# Substitutions in a nanobody directed at a phage protein

The target is a phage protein from Enterobacterales, or possibly one domain of it. Its site is mostly helical, with leucines set among polar and charged residues.

Target sequence: MTENEWLDGLRGLPDEAILKLHFSLQEKIKKHYKMRDKANNLNKAIEYCKQQIALSPLAISALKRNQAMYNDGEFFAPSHYGYKQYSVILKKKKDLDELDRIKKKMINEGWRIS

Starting nanobody: DVQLVESGGGLVQPGGSLRLSCAASESIISDQPMAWYRQGPGEQRELVAVIFFPDNFYYADSVKGRFTISRDNAKNMVYLLMSNLRPEDTAVYYCNRLKREPWGQGTQVTVSS

Structure prediction before any mutation:
């Protein structure tokens, strides 16, 4: 199943369901990265990062429809845990081409840079 | 193409329980979100529940607390445990890979006093 096919299946879900998935992936990344020295946990953390990053266009759109995300009419963009964690992993691996790619993707989608 | 076969429907009294089953023809459902939908008479198909991962779920407000979605990847099965059933739960129930063709025949659930 390609990334676009996976995303196409999700586009019909309510915003609540998309955001439930988004934050669940964040928690799975934290769990597996904490245990990264054991078994297959680092690989699972990487896979969940990639899934949260693939979901990011739908997640940011869902957040933009939530009025609680606005201050004085301006969207208060949150940070994205999957981008942040994957960047740490890529820096440690010195995979700078992929790091540059995902940083550009994150900025283009409008997530907080910090 | 993956074929999905729903079963376990029937006639039940209000307050009763049923367990619906969804059998997949191939093992590909273990890697995908799976959902239950339902369609009442004259209505459009509506989302009931989604299982994203073994411990990550979404439920429509109308069924939250009464229905439980689960899966058994070894058997290629997805389940919907329905409890405290109400007449408004009457519908044909379908499992699906998030609104992807093909749909199965569904299984009829009728809640009637």
């Amino acid at each position: 199943m390609t990334e676009n096919e996976w995303l196409d299946g999700l586009r019909g879900l309510p915003d609540e369901a998309i955001l439930k998935l988004h934050f669940s992936l964040q928690e799975k990344i934290k769990k597996h990265y904490k245990m990264r020295d054991k078994a297959n946990n680092l690989n699972k953390a990487i896979e969940y990062c990639k899934q949260q990053i693939a979901l990011s266009p739908l997640a940011i759109s869902a957040l933009k429809r939530n009025q609680a995300m606005y201050n004085d009419g301006e969207f208060f963009a949150p940070s994205h845990y999957g981008y942040k964690q994957y960047s740490v992993i890529l820096k440690k691996k010195k995979d700078l081409d992929e790091l540059d790619r995902i940083k550009k993707k994150m900025i283009n989608e409008g997530w907080r840079i910090s | 193409d993956v074929q999905l076969v729903e079963s376990g429907g029937g006639l039940v009294q209000p307050g009763g329980s049923l367990r619906l089953s969804c059998a997949a023809s191939e093992s590909i459902i273990s890697d995908q979100p799976m959902a239950w939908y339902r369609q009442g008479p004259g209505e459009q198909r509506e989302l009931v529940a989604v299982i994203f991962f073994p411990d990550n779920f979404y439920y429509a407000d109308s069924v939250k607390g009464r229905f439980t979605i689960s899966r058994d990847n070894a058997k290629n099965m997805v389940y919907l445990l329905m409890s405290n059933l109400r007449p408004e739960d009457t519908a044909v129930y379908y499992c699906n890979r998030l609104k992807r063709e093909p749909w199965g025949q569904g299984t009829q659930v009728t809640v009637s006093s």

Numbering runs sequentially along each chain, without an antibody scheme. All structures and outcomes here come from computation, not experiment.

Initially, the nanobody's CDR2 loop lies across the target from L13 to K28, while CDR3 meets G9, L10 and L13. In the nanobody framework, L47 rests against target P14, and K64 forms a salt bridge with target E16. Each trial modifies the best design so far, and only improvements carry forward.

## Trial 1: F53W, D55E and N56Y

In CDR2, F53 contacts target L21, L25, K28 and Y48, D55 pairs with K28, and N56 hydrogen-bonds to S24. With all three enlarged, the nanobody is predicted to bind more weakly. No reliable pose emerges, so crowding is only a possible explanation.

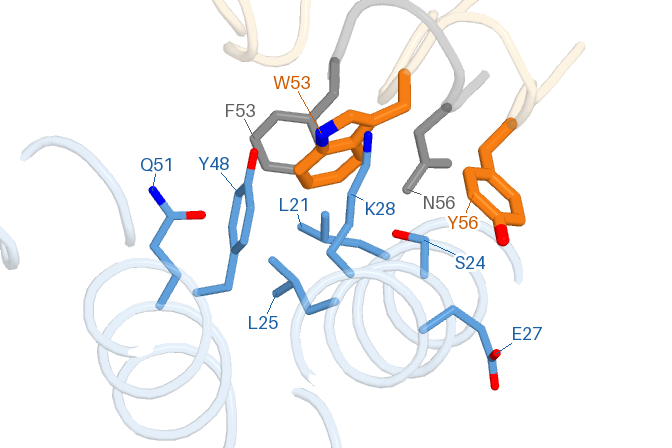
F53W and N56Y near target L21, S24, K28 and Y48, with old side chains gray, new ones orange and target residues blue. Here and below, any dashes link polar atoms that lie close in one sampled model; some don't hold up in repeat predictions, and the text doesn't count them.

## Trial 2: V50I and L98S

CDR2 residue V50 grazes target L13, and CDR3 residue L98 covers G9, L10 and L13. Weaker binding is predicted for the pair, and its placement is uncertain. A small polar serine may suit this nonpolar patch poorly, although V50I could contribute.

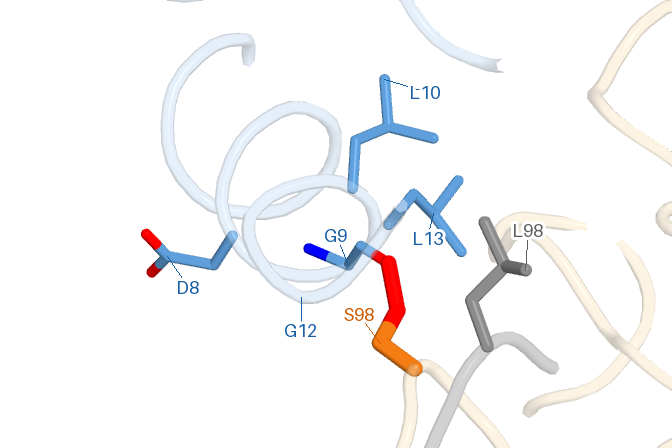
L98S beside target G9, L10 and L13.

## Trial 3: Y58I

The ring of CDR2 residue Y58 lies against target P14, E16 and A17. With isoleucine there, the design is predicted to bind more weakly and lacks a dependable pose. A branched side chain probably cannot replace the flat face a ring offers to proline.

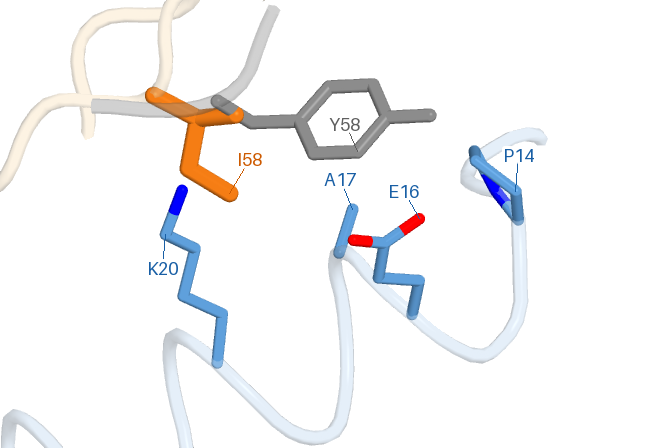
Y58I beside target P14, E16 and A17.

## Trial 4: Y58W and L98V

Nanobody Y58 meets target P14, E16 and A17, while L98 meets G9, L10 and L13. The variant is predicted to bind about as tightly as the start and is not kept. W58 retains P14 and A17, V98 retains G9 and L13, and nanobody P33 picks up target L10. The substitutions may be individually neutral or may offset each other.

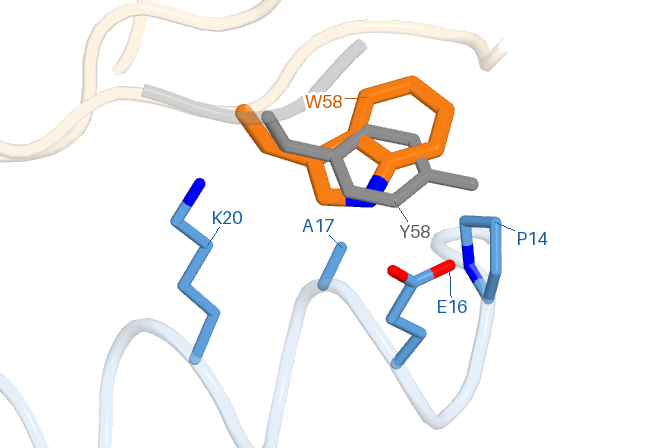
Y58W near target P14, E16 and A17.

## Trial 5: V50I, Y58I and L98V

Nanobody V50 and L98 border target L13, and Y58 covers the P14 patch. This combination is predicted to bind more weakly. Its contacts are unresolved, but losing the ring is a plausible cause, since Y58I alone is also unfavorable.

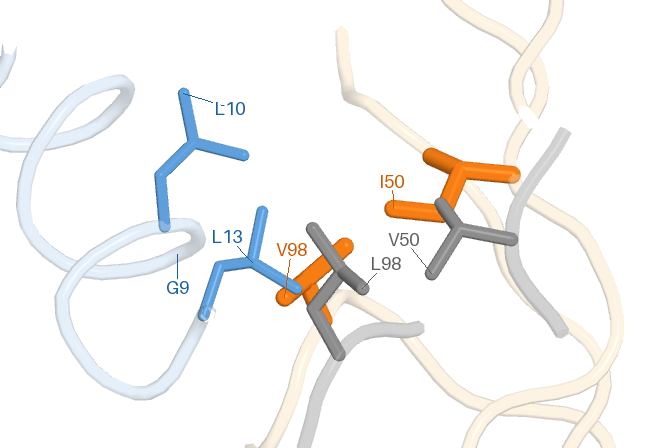
L98V and V50I around target G9, L10 and L13.

## Trial 6: P54I, F57A and L98V

In CDR2, P54 has no consistent partner and F57 only brushes target K20; in CDR3, L98 contacts G9, L10 and L13. The variant is predicted to bind more tightly and becomes the best design so far.

I54 now sits against target L21, S24, L25 and Y48. Nanobody F53 leaves L25, K28 and Y48 and gains target W6. V98 meets target G12 and L13, while nanobody P33 and V50 engage L10 and L13, respectively. Isoleucine filling a largely hydrophobic patch is a likely contribution, though it is not tested alone.

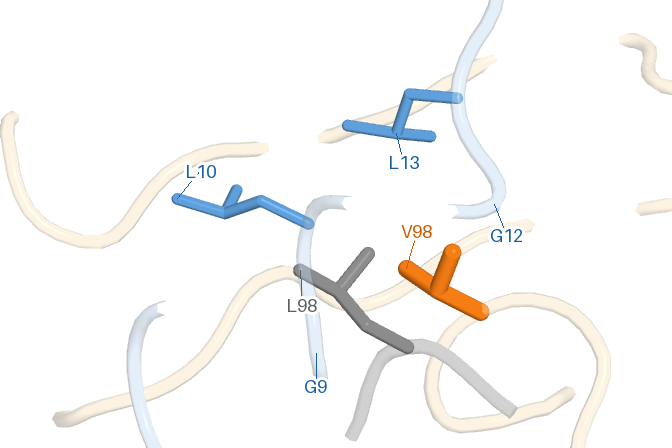
L98V beside target G9, L10, G12 and L13.

## Trial 7: P33A and Y58W

CDR1 residue P33 contacts target L10, and nanobody Y58 covers P14, E16 and A17, now hydrogen-bonding to E16. Predicted binding tightens, and both substitutions carry forward. W58 preserves those interactions and reaches target K20, while A33 only skims L10 and nanobody N56 loses its packing against S24. The broader ring may help, but its effect cannot be separated from that of P33A.

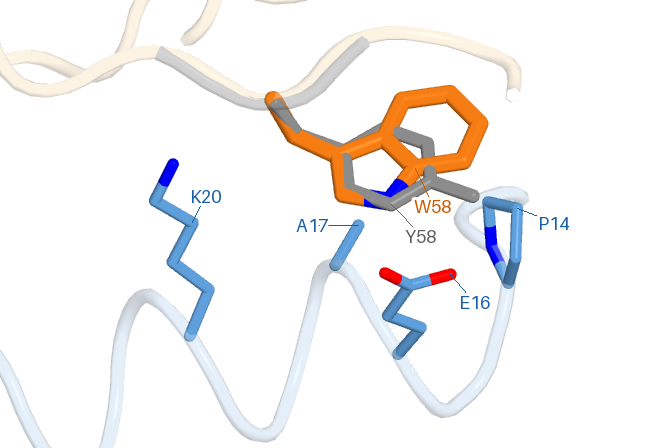
Y58W with target P14, E16, A17 and K20.

## Trial 8: I54M, A57K and V98L

Nanobody I54 contacts target L21, S24, L25 and Y48, A57 makes a backbone hydrogen bond to K20, and V98 meets G9, G12 and L13. The variant is predicted to bind far more weakly and cannot be placed reliably. Methionine may fit poorly, or the new lysine may repel target K20.

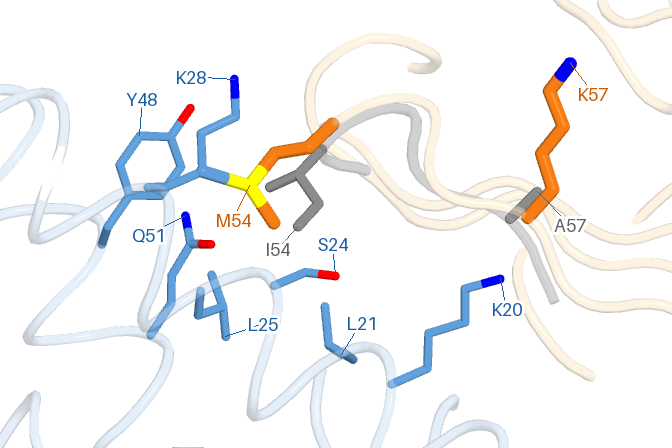
I54M and A57K near target K20, L21, L25 and Y48.

## Trial 9: N56A

CDR2 residue N56 hydrogen-bonds to target S24. The alanine variant is predicted to bind more tightly and is retained. A56 makes only glancing contact with S24, and the backbone bond from nanobody A57 to target K20 disappears. These losses do not explain the gain; perhaps the asparagine's bond does not repay the cost of shedding water.

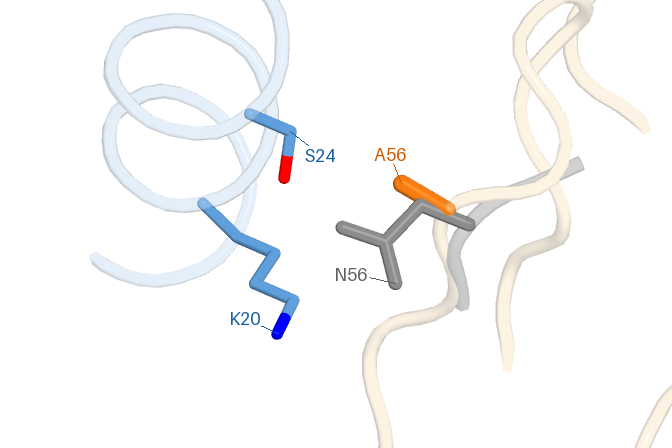
N56A beside target K20 and S24.

## Trial 10: F53A, D55G and K99N

In CDR2, F53 contacts target W6, L21 and Q51, while D55 no longer has a steady partner. CDR3 residue K99 touches target G12. Together the substitutions give tighter predicted binding, and all are kept. None of the new residues contacts the target consistently, and nanobody Q32 and V98 lose target M1 and G12, respectively. The contacts offer no explanation, though smaller neighbors might let I54 settle better.

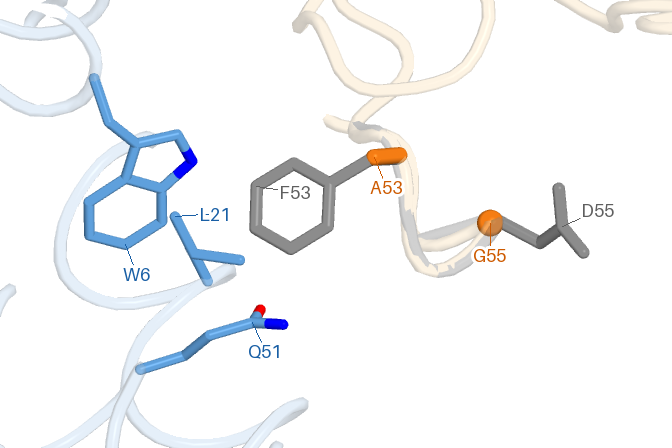
F53A and D55G with target W6, L21 and Q51.

## Trial 11: I54H and W58M

Nanobody I54 now spans target L21, S24, L25, K28 and Y48, and W58 covers P14, E16 and A17. With both replaced, the design is predicted to bind far more weakly, with no trustworthy pose. Placing polar histidine among leucines and removing the aromatic ring could each be costly.

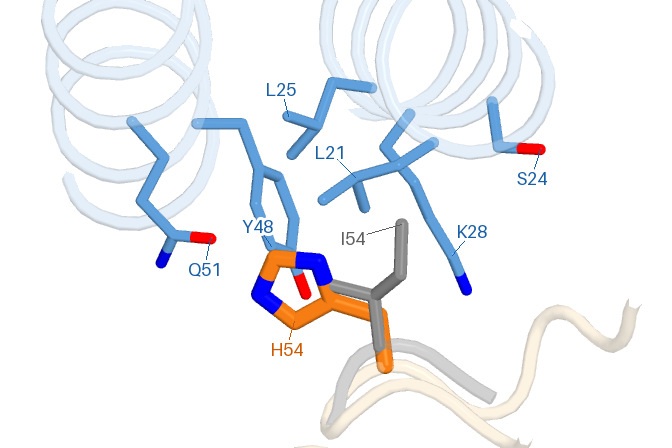
I54H, laid onto the earlier design's pose, near target L21, L25 and Y48.

## Trial 12: I54L

Nanobody I54, which reaches from target L21 to K28 and Y48, becomes its isomer. Much weaker binding is predicted. L54 keeps L21, S24 and L25 but loses K28 and Y48, while nanobody Q32 regains target M1. Because size and hydrophobicity hardly change, the position of the side-chain branch appears to matter.

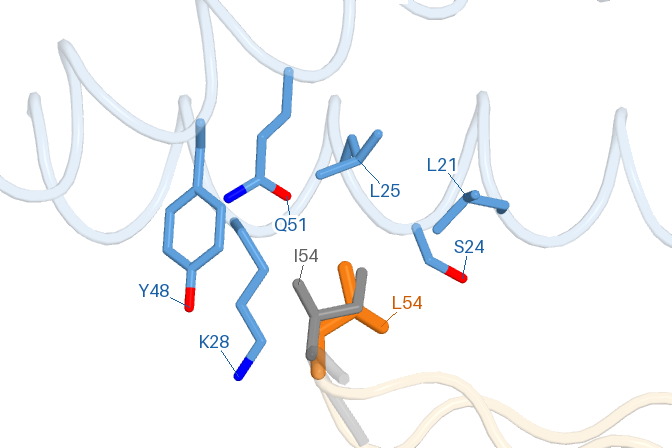
I54L among target L21, S24, L25, K28 and Y48.

## Trial 13: F52G and V98A

CDR2 residue F52 lies against target L10, L13, A17 and L21, and CDR3 residue V98 against G9 and L13. The trimmed variant is predicted to bind far more weakly. Its pose is uncertain, but the substitutions probably strip hydrophobic surface from the center of the interface.

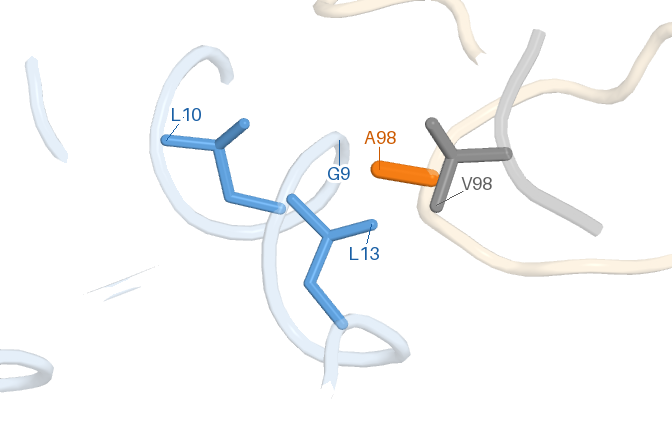
V98A beside target G9, L10 and L13.

## Trial 14: A33F, I54V and R100Q

CDR1 residue A33 grazes target L10, nanobody I54 fills the L21 and L25 patch, and CDR3 residue R100 brushes E5, D8 and G9. Predicted binding weakens sharply. F33 engages target W6 and L10, but V54 keeps only Y48 and Q100 has no steady partner. Nanobody V50 and V98 also lose target L13 and G9, respectively. Valine may be too short, or the new ring may displace its neighbors.

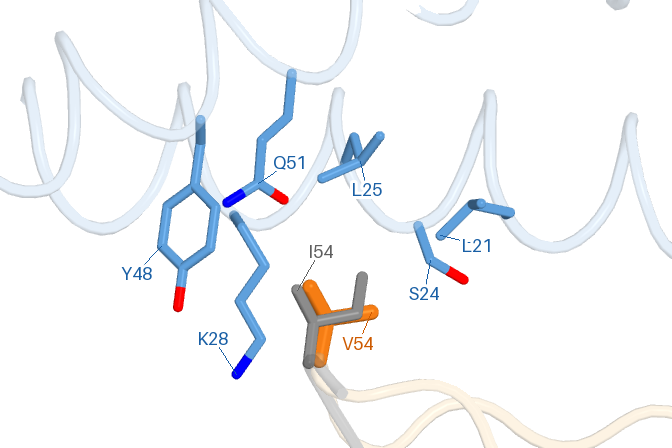
I54V near target L21, L25 and Y48.

## Trial 15: I54F and A56S

Nanobody I54 occupies the patch bounded by target L21 and Y48, while A56 lightly touches K20 and S24. This pair is predicted to bind far more weakly. S56 hydrogen-bonds to S24, but F54 misses Y48, and nanobody F52 loses target L10 and A17. The bulkier ring may shift the loop.

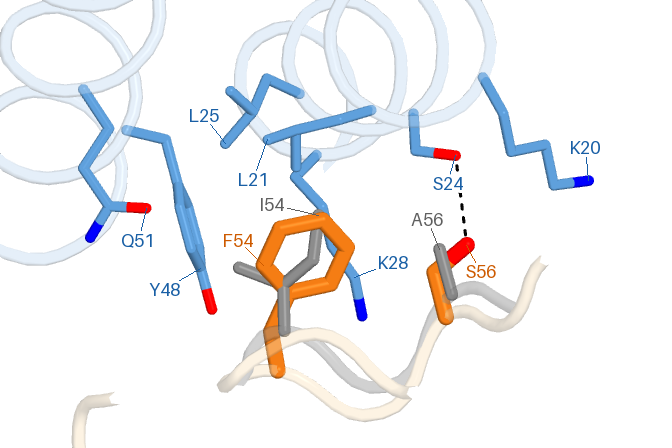
I54F and A56S near target K20, L21, S24 and Y48.

## Trial 16: F52I, A57G and V98I

Nanobody F52 contacts target L10, L13, A17 and L21, A57 skims K20, and V98 meets G9 and L13. The prediction is for much weaker binding, without a dependable pose. Isoleucine may not reproduce the ring's reach, although a more flexible loop or crowding at position 98 could also contribute.

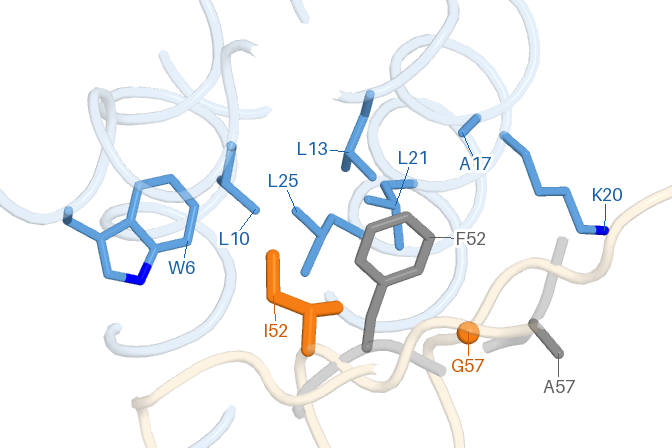
F52I and A57G near target L10, L13, A17, K20 and L21.

## Trial 17: A57Y and W58Y

Nanobody A57 grazes target K20, while W58 covers P14, E16 and A17 and hydrogen-bonds to E16. With two tyrosines, the design is predicted to bind more weakly. Y57 remains peripheral, and Y58 keeps the packing without the bond. Nanobody V50, F52 and I54 lose target L13, L10 and K28, respectively, suggesting that CDR2 sits less snugly.

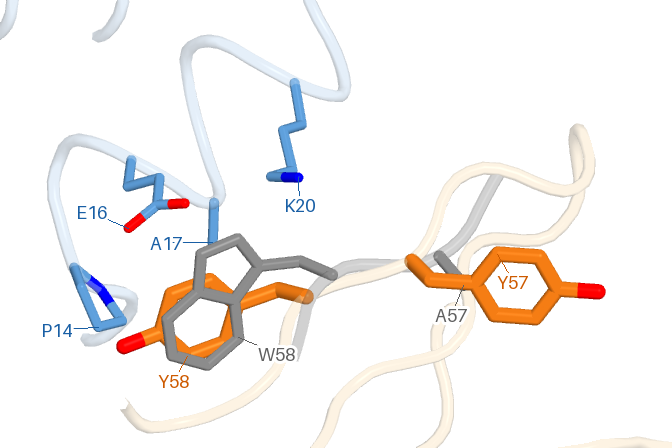
W58Y and A57Y beside target P14, E16, A17 and K20.

## Trial 18: D31N and I54Y

CDR1 residue D31 brushes target M1 and W6, and nanobody I54 contacts L21, S24, L25, K28 and Y48. Far weaker binding is predicted. N31 keeps the same marginal contacts. Y54 hydrogen-bonds to the target L21 backbone but loses Y48, while nanobody Q32 gains target M1 and F52 loses L10. As with phenylalanine, the ring probably has an unsuitable shape.

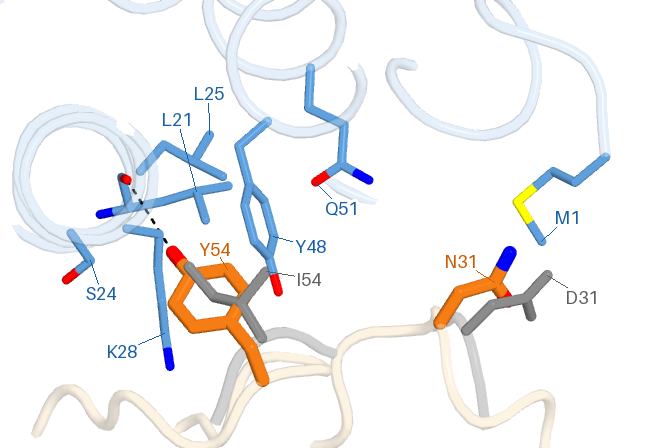
I54Y and D31N with target M1, L21, L25 and Y48.

## The final design

The best design overall comes from trial 10 and is predicted to bind far more tightly than the start, with a confidently modelled interface. It carries P33A, F53A, P54I, D55G, N56A, F57A, Y58W, L98V and K99N.

Final sequence: DVQLVESGGGLVQPGGSLRLSCAASESIISDQAMAWYRQGPGEQRELVAVIFAIGAAWYADSVKGRFTISRDNAKNMVYLLMSNLRPEDTAVYYCNRVNREPWGQGTQVTVSS

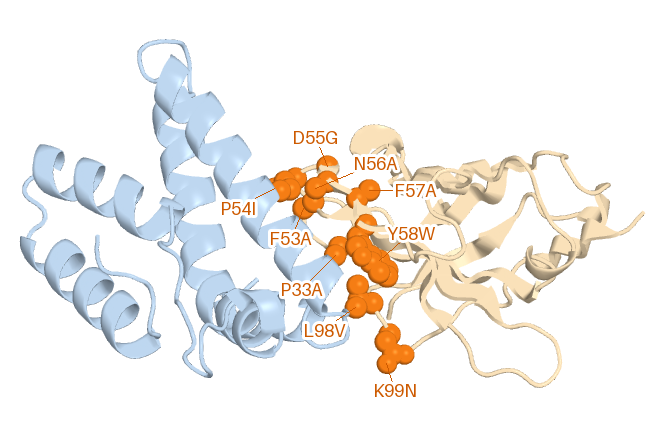
The final complex, with the target pale blue, the nanobody pale orange and side chains that differ from the start as orange spheres.

## What this target wants from a binder

The predictions favor closely fitted hydrophobic side chains, mostly from CDR2. Nanobody position 54 prefers isoleucine, spanning target L21, S24, L25, K28 and Y48. Position 58 favors an aromatic ring over target P14 and A17, with tryptophan also bonding to E16. Nanobody F52 covers target L10, L13, A17 and L21 and appears worth preserving, although it is never changed alone. Nonpolar L47, V50 and V98 support these binder residues, as does the salt bridge from K64 to target E16.

Around I54, the predictions favor small residues at binder positions 53, 55, 56 and 57, though only alanine at 56 is tested separately. They disfavor replacing I54, even with leucine, and designs that lose the rings at 52 or 58. An added hydrogen bond is not expected to compensate for disturbed packing on this surface.